The target is the bacterial 50S ribosomal protein L7/L12.

Target sequence: MSTVDLIINHITNQTMTYKMLREFTPFSLSEIKYRIEKNEPVMSVNDLKLDELKKIREVINRLNNLGTKVIVKDVTGEITLEVLNNMIASYEGIAEDTEEIDELMFSDED

Starting binder: MSSSNGGLSKKEKIILLINEIRYAEVQIKELQQKLEKLKKAIKNADDDDDDKKEKKKKFIKLAKKLIKKYKRKLEEYEEELEELLSQ

In silico complex, binder last:
């Protein structure tokens, strides 16, 4: 399984940043502090799951609004938010194509 | 959608294409696996339920169409990637 990883480079608004990360991850405050200090991911999502990619994009946007500096990485290395946005848009196009297949599969469950 | 990303650097376009190729390959494999499972289900099914059999045939037809579409997109992504790498 490959992931898109979120790493905190420089924390700003520490209380709000921790609160937000606690909302979107199962990590304790001590685990989050450890990961920030060691430059390890504070959040990781499956890079083939559209809904998970949308969640990490939301977290990245909220962190940027707090002024917290982040690094985003995938299997290719460091990526920008613009690259992530284009990945999501491309995968949304595929989701639209497969909607008819899902409809046929569910109707087959009579 | 890889071809109209204004504002991306050459490096960023390459990264996007690599991810789009990986995603397309997975989608093709998943569709092929679903297709094989369904073909086996049709062979083992009671042949007297025409409505269920027709729905499965529609699924197979759509799945084959999408596999062909994504294989063509994969070729286009790979061509675009090769062009970028040659610059």
């Amino acid at each position: 399984m490959s992931t898109v990883d979120l790493i905190i480079n420089h924390i700003t608004n520490q209380t709000m940043t921790y609160k937000m990360l606690r909302e979107f991850t199962p990590f304790s405050l001590s685990e989050i502090k450890y990961r920030i200090e060691k430059n390890e991911p504070v959040m990781s999502v499956n890079d083939l799951k559209l809904d998970e990619l949308k969640k990490i994009r939301e977290v990245i946007n909220r962190l940027n609004n707090l002024g917290t500096k982040v690094i985003v990485k995938d299997v290719t290395g460091e990526i920008t938010l613009e690259v992530l946005n284009n990945m999501i848009a491309s995968y949304e196009g595929i989701a639209e194509d497969t909607e008819e297949i899902d409809e046929l599969m569910f109707s087959d469950e009579d | 959608m890889s071809s109209s990303n204004g504002g991306l650097s050459k490096k960023e376009k390459i990264i996007l294409l690599i991810n789009e190729i990986r995603y397309a390959e997975v989608q093709i494999k998943e569709l092929q696996q679903k297709l094989e499972k369904l073909k086996k289900a049709i062979k083992n099914a009671d042949d007297d339920d025409d409505d269920k059999k027709e729905k499965k045939k529609k699924f197979i037809k759509l799945a084959k169409k999408l596999i062909k579409k994504y294989k063509r997109k994969l070729e286009e992504y790979e061509e675009e990637l090769e062009e970028l790498l040659s610059q």

Nothing here was measured in a binding experiment, and all the structures and outcomes are computational predictions.

The first variant combined L8A and K69Y, and predicted affinity fell sharply relative to the starting design, which served as the initial baseline. Binder Leu8, in the loop before helix 1, had rested against target Glu82, while Lys69 in helix 2 had formed a salt bridge with target Asp97. Alanine offers less nonpolar surface and tyrosine has no positive charge, so either could have hurt. The variant had no reliable binding pose, and the two effects could not be separated.

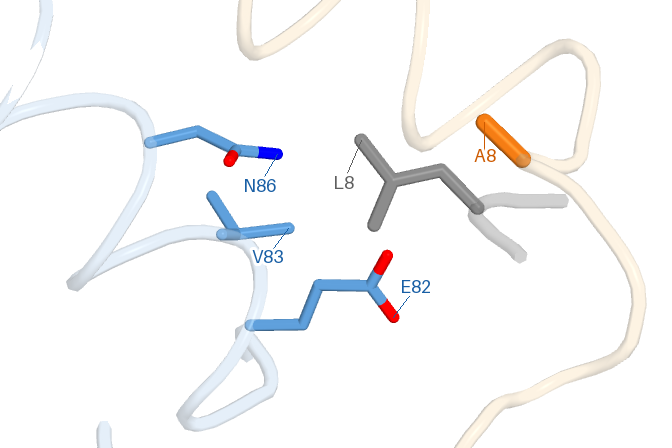
L8A beside target Glu82, Val83 and Asn86, with the old side chain in gray, the new one in orange and target residues in blue. Only one of the repeated predictions is pictured each time, with dashes for its possible hydrogen bonds; the description keeps to bonds found in a majority of the models.

A24I, in helix 1, raised predicted affinity. Binder Ala24 had made no consistent contact, whereas isoleucine reached target Ile94, which the binder's Tyr23 and Tyr70 already touched. The longer side chain probably helped bury that hydrophobic residue. This variant became the baseline.

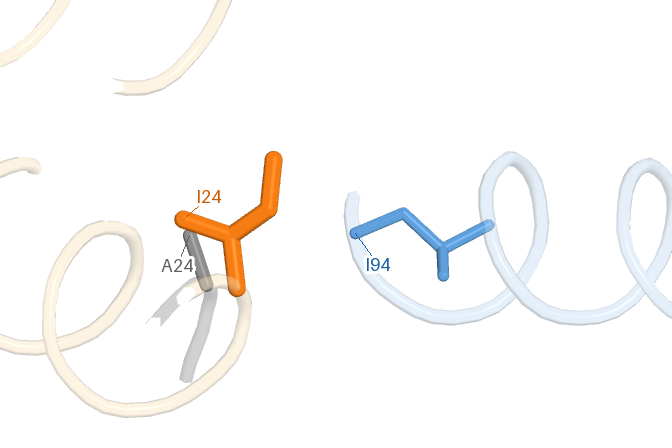
A24I shown with target Ile94.

With L8I, predicted affinity dropped steeply. Isoleucine still lay against target Glu82, and binder Arg22 picked up target Leu48. However, the hydrogen bonds from binder Glu12 to target Thr80 and from binder Asn19 to target Asp74 disappeared, as did binder Gln27's contact with Ile94. Isoleucine branches closer to the backbone than leucine, which may have altered the loop and shifted helix 1. The baseline kept Leu8.

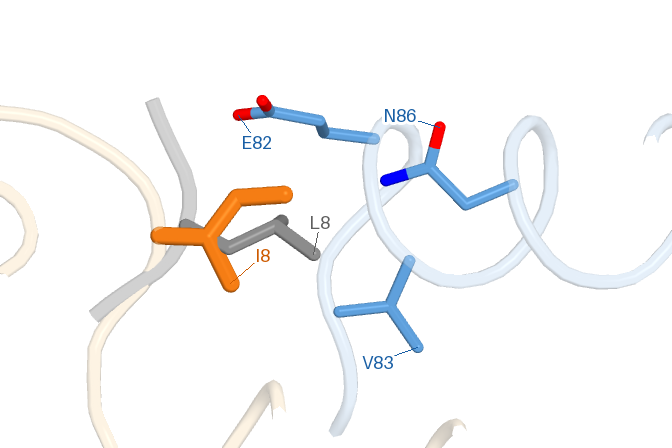
L8I with target Glu82, Val83 and Asn86.

Y23G also caused a large fall in predicted affinity. Binder Tyr23, midway along helix 1, had spanned target Leu48, Tyr91 and Ile94, and without it the model could not place the binder with confidence. Glycine both removes the ring covering this hydrophobic patch and tends to destabilize helices, so the damage may have been twofold. The substitution was dropped.

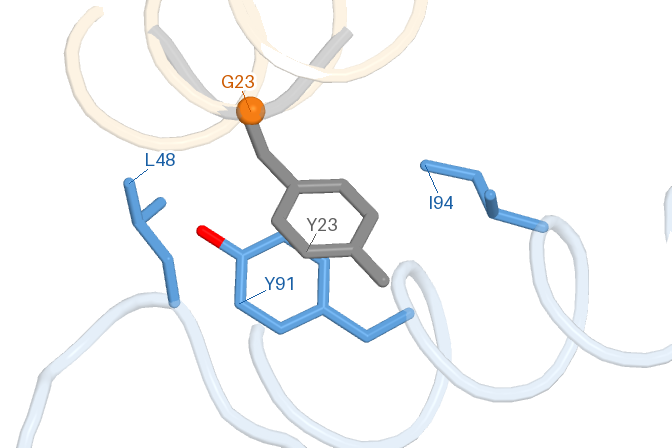
Y23G with target Leu48, Tyr91 and Ile94.

Predicted affinity rose with N19H in helix 1. Binder Asn19 had touched target Met87 and made hydrogen bonds to Asp74 and, through the backbone, to Tyr91. Histidine kept these and also laid its ring against target Asp47 and Asp74. A flat side chain that can donate a hydrogen bond plausibly suits a site that is partly acidic and partly nonpolar.

Elsewhere, binder Leu8, Val26 and Leu31 gained contacts with target Asn86, Leu48 and Ile101, respectively, while Gln27 left Ile94 and Leu62 left Ile101. His19 joined Ile24 in the baseline.

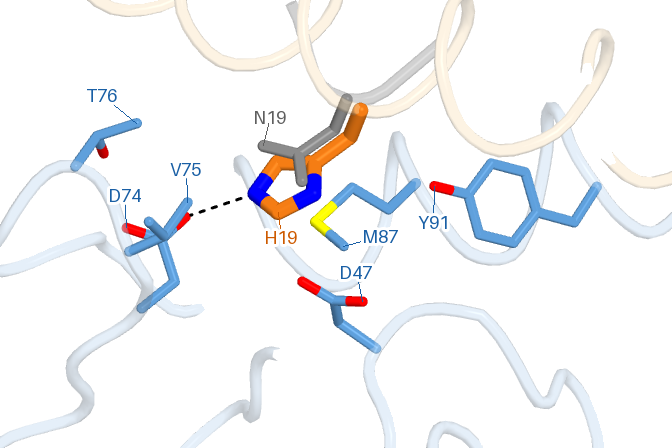
N19H among target Asp47, Asp74, Val75, Thr76, Met87 and Tyr91.

L8S lowered predicted affinity. Binder Leu8 had been lying across target Glu82 and Asn86, but serine only grazed Asn86. At the far end of the interface, binder Lys55 lost target Asp108, while Leu62 gained Glu100 and Ile101. Leucine's reach seemed useful, though the larger penalty for isoleucine on an earlier baseline suggested that shape mattered too. Leu8 stayed.

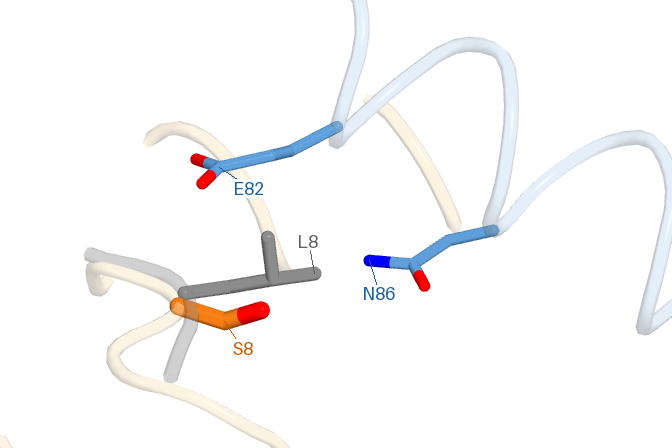
L8S with target Glu82 and Asn86.

K37R, late in helix 1, left predicted affinity essentially unchanged. Neither lysine nor arginine engaged the target consistently, and the swap preserved the positive charge. Binder Leu62 regained target Ile101, with no evident benefit, and the baseline stood.

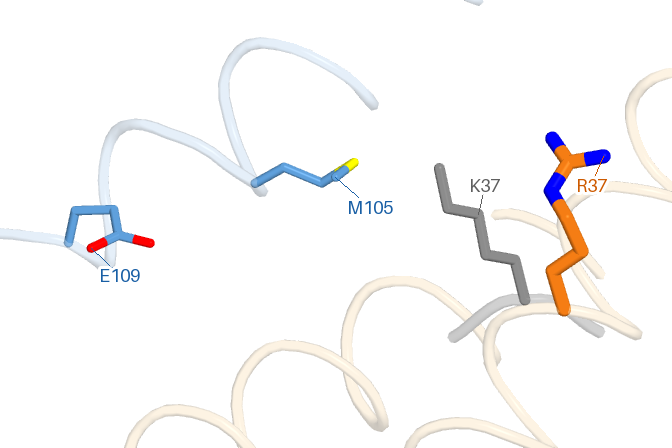
K37R near target Met105 and Glu109.

Predicted affinity held steady with K10P. This binder position, at the start of helix 1, had no lasting target contact with either side chain. Proline is often tolerated in a helix's first turn, where the backbone amide it lacks is not needed for a helical hydrogen bond. Binder Leu62 gained target Ile101 and Lys55 lost Asp108. The substitution was not kept.

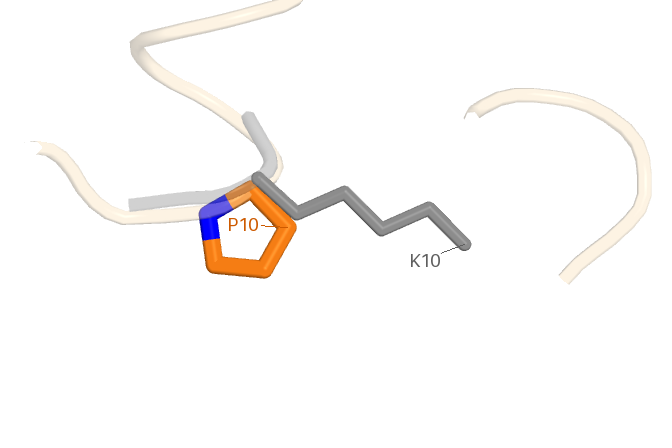
K10P, with no target residue near enough to draw.

I15F sent predicted affinity down sharply. Binder Ile15, in helix 1, had nestled against Thr76 and Ile79 in a target loop, and phenylalanine retained only Thr76. Nearby contacts went too: binder Leu8 left target Asn86, Glu12 lost its hydrogen bond to Thr80, and His19 no longer pressed against Asp74. The rigid ring was probably too bulky and pushed this end of the helix out of position. The baseline retained Ile15.

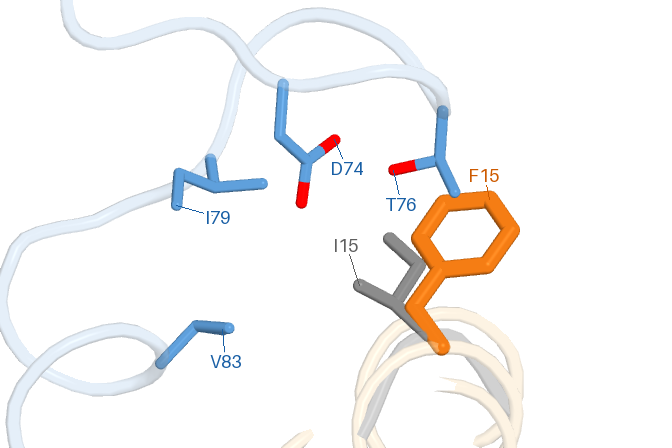
I15F with target Asp74, Thr76, Ile79 and Val83.

M1F made no appreciable difference to predicted affinity. The binder's N-terminal residue had no stable contact as methionine or phenylalanine. A hydrophobic ring presumably offered little on a loose tail with nothing to bury it against, and it was not adopted.

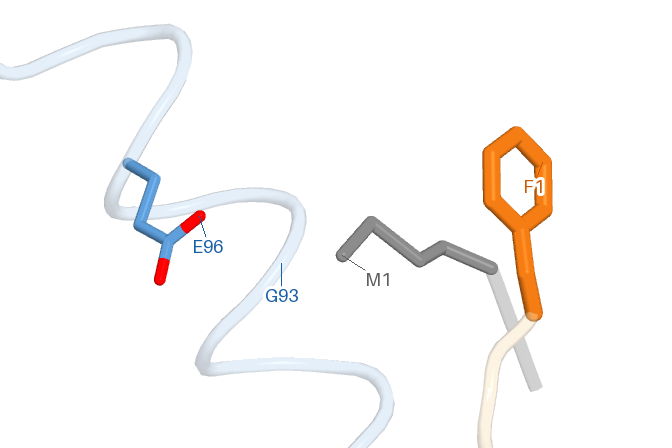
M1F with target Gly93 and Glu96.

F59I, in helix 2, brought a rise in predicted affinity. Binder Phe59 had touched target Ile101 and Met105. Isoleucine kept Met105 and exchanged Ile101 for Leu104 and Asp108, farther along the target helix. Binder Leu38 also reached Met105 and Lys56 formed a salt bridge with Asp108, although Leu31 lost Ile101. The smaller side chain may have let both binder helices settle closer to this end of the target. Ile59 was carried forward.

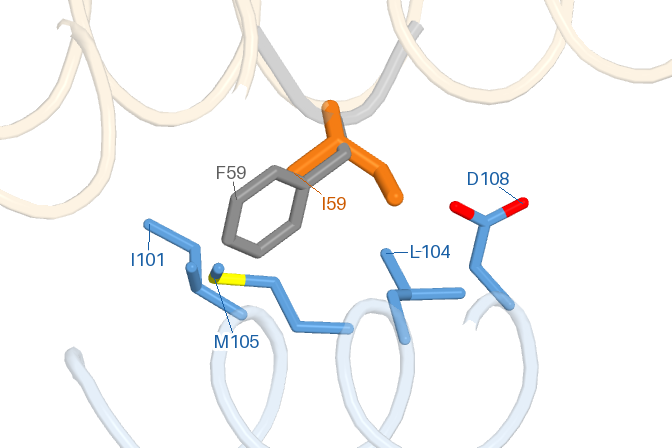
F59I with target Ile101, Leu104, Met105 and Asp108.

When L16M and K52Y were made together, predicted affinity fell. In helix 1, binder Met16 kept leucine's contacts with target Asn86 and Met87 and added Val83. In helix 2, Lys52 had brushed target Asp108, whereas tyrosine found no steady partner. Binder Ile18 also gained target Thr76, and Leu62 gained Glu100 and Ile101.

The contacts did not explain the decline. Methionine's flexibility or the loss of a positive charge near acidic residues could have contributed, but neither substitution was tested alone. Both were discarded.

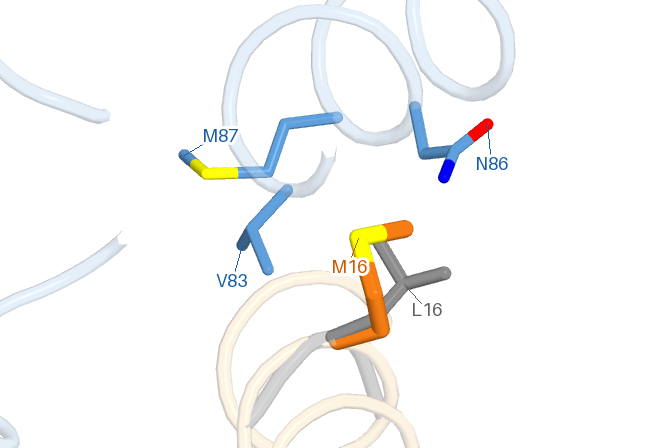
L16M with target Val83, Asn86 and Met87.

Pairing Y23W with I59Y produced a steep fall in predicted affinity. Binder Trp23 touched the same target residues as tyrosine had, Leu48, Tyr91 and Ile94. Tyr59 returned to the pattern seen with phenylalanine, contacting Ile101 and Met105. Binder Leu62 regained Ile101, but the Leu38 contact with Met105 and the Lys56 salt bridge with Asp108 vanished. That reversal fitted the idea that a ring at position 59 was unfavorable, though tryptophan's extra bulk might also have been costly. Neither was kept.

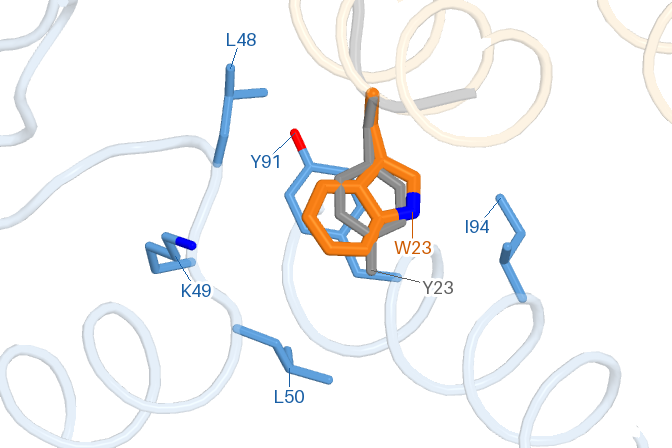
Y23W with target Leu48, Lys49, Leu50, Tyr91 and Ile94.

S4F neither raised nor lowered predicted affinity noticeably. In the binder's N-terminal loop, serine had skimmed target Asn86, and phenylalanine skimmed Glu82 instead. Trading one marginal contact for another apparently counted for little, so the baseline remained as it was.

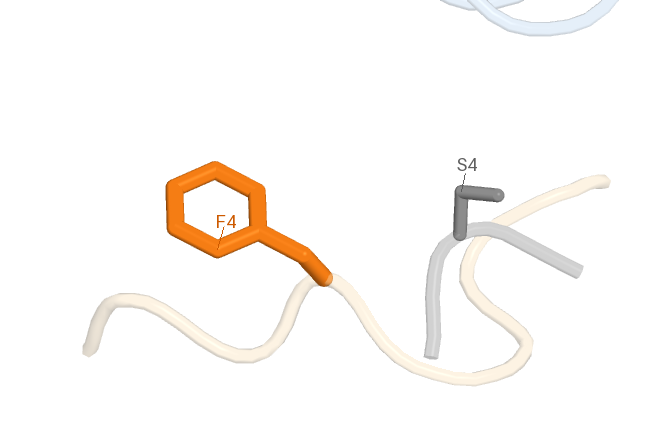
S4F with the old binder overlaid on the new pose and no target residue close enough to draw.

Predicted affinity went up with V26L plus Y70F. In helix 1, binder Leu26 kept valine's contact with target Leu48. In helix 2, Phe70 stayed against target Ile94, Asp97 and Thr98, but gave up tyrosine's hydrogen bond to the Ile94 backbone. Binder Arg22 gained Leu48 and Leu31 regained Ile101, while His19 lost its backbone hydrogen bond to target Tyr91 and Arg22 lost its hydrogen bond to target Ser2.

Better nonpolar packing may have outweighed the lost polar interactions, and leucine also favors a helix more than valine does. Neither substitution could be credited individually, and both entered the baseline.

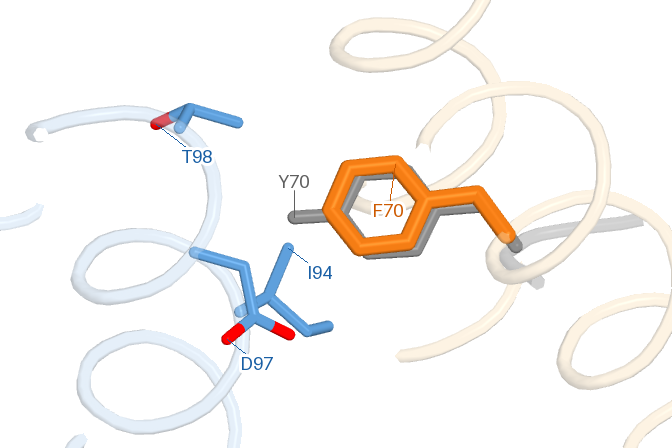
Y70F with target Ile94, Asp97 and Thr98.

After K56Y, predicted affinity was about the same. Binder Lys56, in helix 2, had lain against target Asp108 and formed a salt bridge with it, whereas tyrosine made no persistent contact. Binder Leu31 and Leu38 also slipped off target Ile101 and Met105. These interactions were evidently dispensable here, so they probably did not fully account for the earlier gain from F59I. Lys56 was retained.

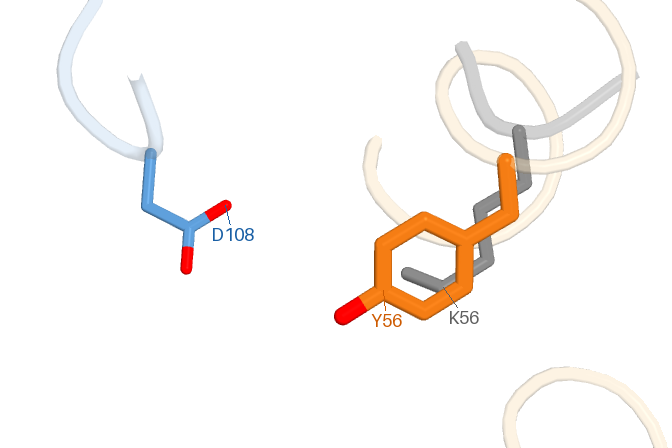
K56Y with target Asp108.

I15A had little effect on predicted affinity. Binder Ala15 still touched target Thr76 but no longer reached Ile79, and binder Leu31 lost target Ile101. Unlike phenylalanine, alanine preserved the neighboring contacts of Glu12 and His19. Avoiding crowding therefore seemed more important at this site than filling it. The baseline kept Ile15.

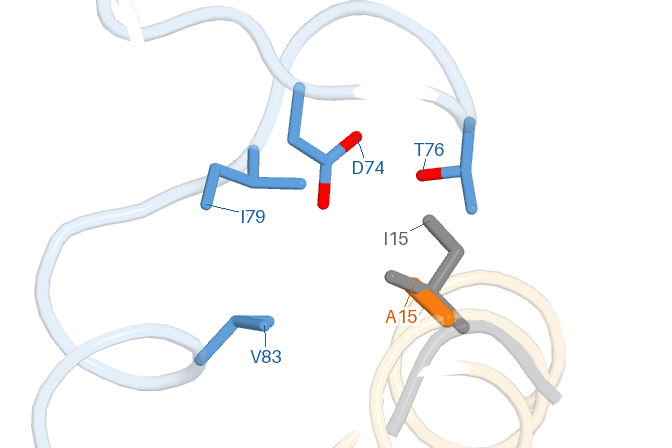
I15A with target Asp74, Thr76, Ile79 and Val83.

Y23I reduced predicted affinity. Binder Ile23 still met target Tyr91 and Ile94 but fell short of Leu48. Binder His19 gained a hydrogen bond to the backbone of target Asp47 while losing both its hydrogen bond and its packing with Asp74, and Glu12 lost its hydrogen bond to Thr80. Tyrosine's span across the patch probably helped hold helix 1 in place, a role isoleucine could only partly fill. Tyr23 stayed.

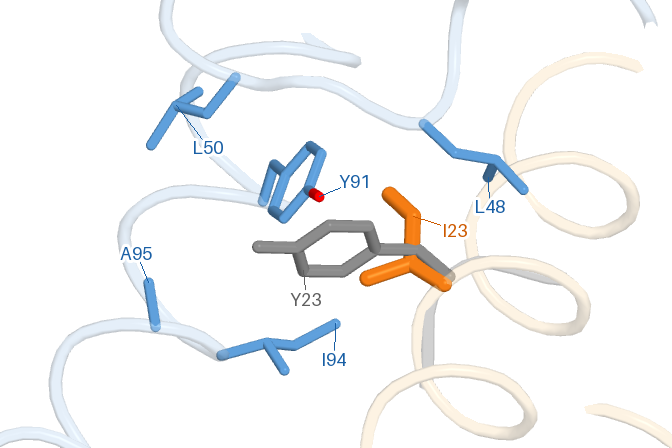
Y23I with target Leu48, Leu50, Tyr91, Ile94 and Ala95.

The best design overall carried N19H, A24I, V26L, F59I and Y70F. Its predicted affinity was far above that of the starting binder, and its interface was modelled with confidence.

Final binder: MSSSNGGLSKKEKIILLIHEIRYIELQIKELQQKLEKLKKAIKNADDDDDDKKEKKKKIIKLAKKLIKKFKRKLEEYEEELEELLSQ

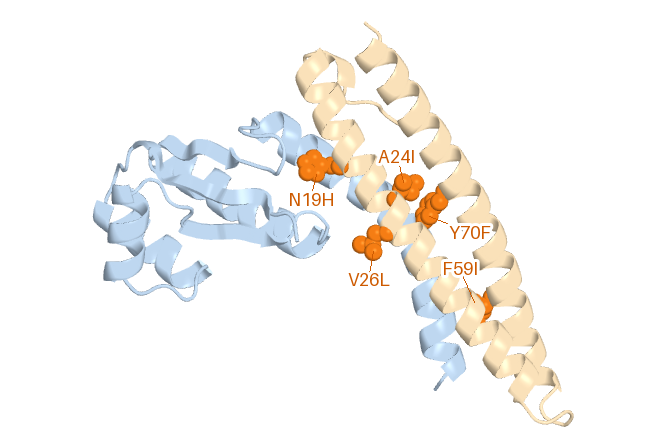
The whole final complex, with the target in pale blue, the binder in pale orange and the side chains that differ from the start as orange spheres.

Taken together, the predictions favored a binder that covered the target's hydrophobic patch at Leu48, Tyr91 and Ile94. Binder Tyr23 was central, with isoleucine at 24 adding coverage. Leucine at 26 and phenylalanine at 70 flanked it and were favored as a pair. Histidine at 19 suited the more polar site formed by target Asp47, Asp74 and Met87.

At one end of the interface, the predictions preferred leucine at binder position 8 and a small or medium nonpolar side chain at 15. Binder Glu12's hydrogen bond to target Thr80 was lost in several variants with lower predicted affinity, making it worth watching. At the other end, isoleucine at 59 fitted target Leu104 and Met105 better than phenylalanine. Binder Arg22, Lys34 and Lys69 paired with target Asp47, Asp102 and Asp97, although their individual value was never isolated.

The models argued against glycine or isoleucine at binder position 23, isoleucine or serine at 8, and phenylalanine at 15 or 59. The substitutions tried at 1, 4, 10, 37 and 56 brought no predicted gain. What they favored was a close fit along the two helices, with added bulk only where there was room for it.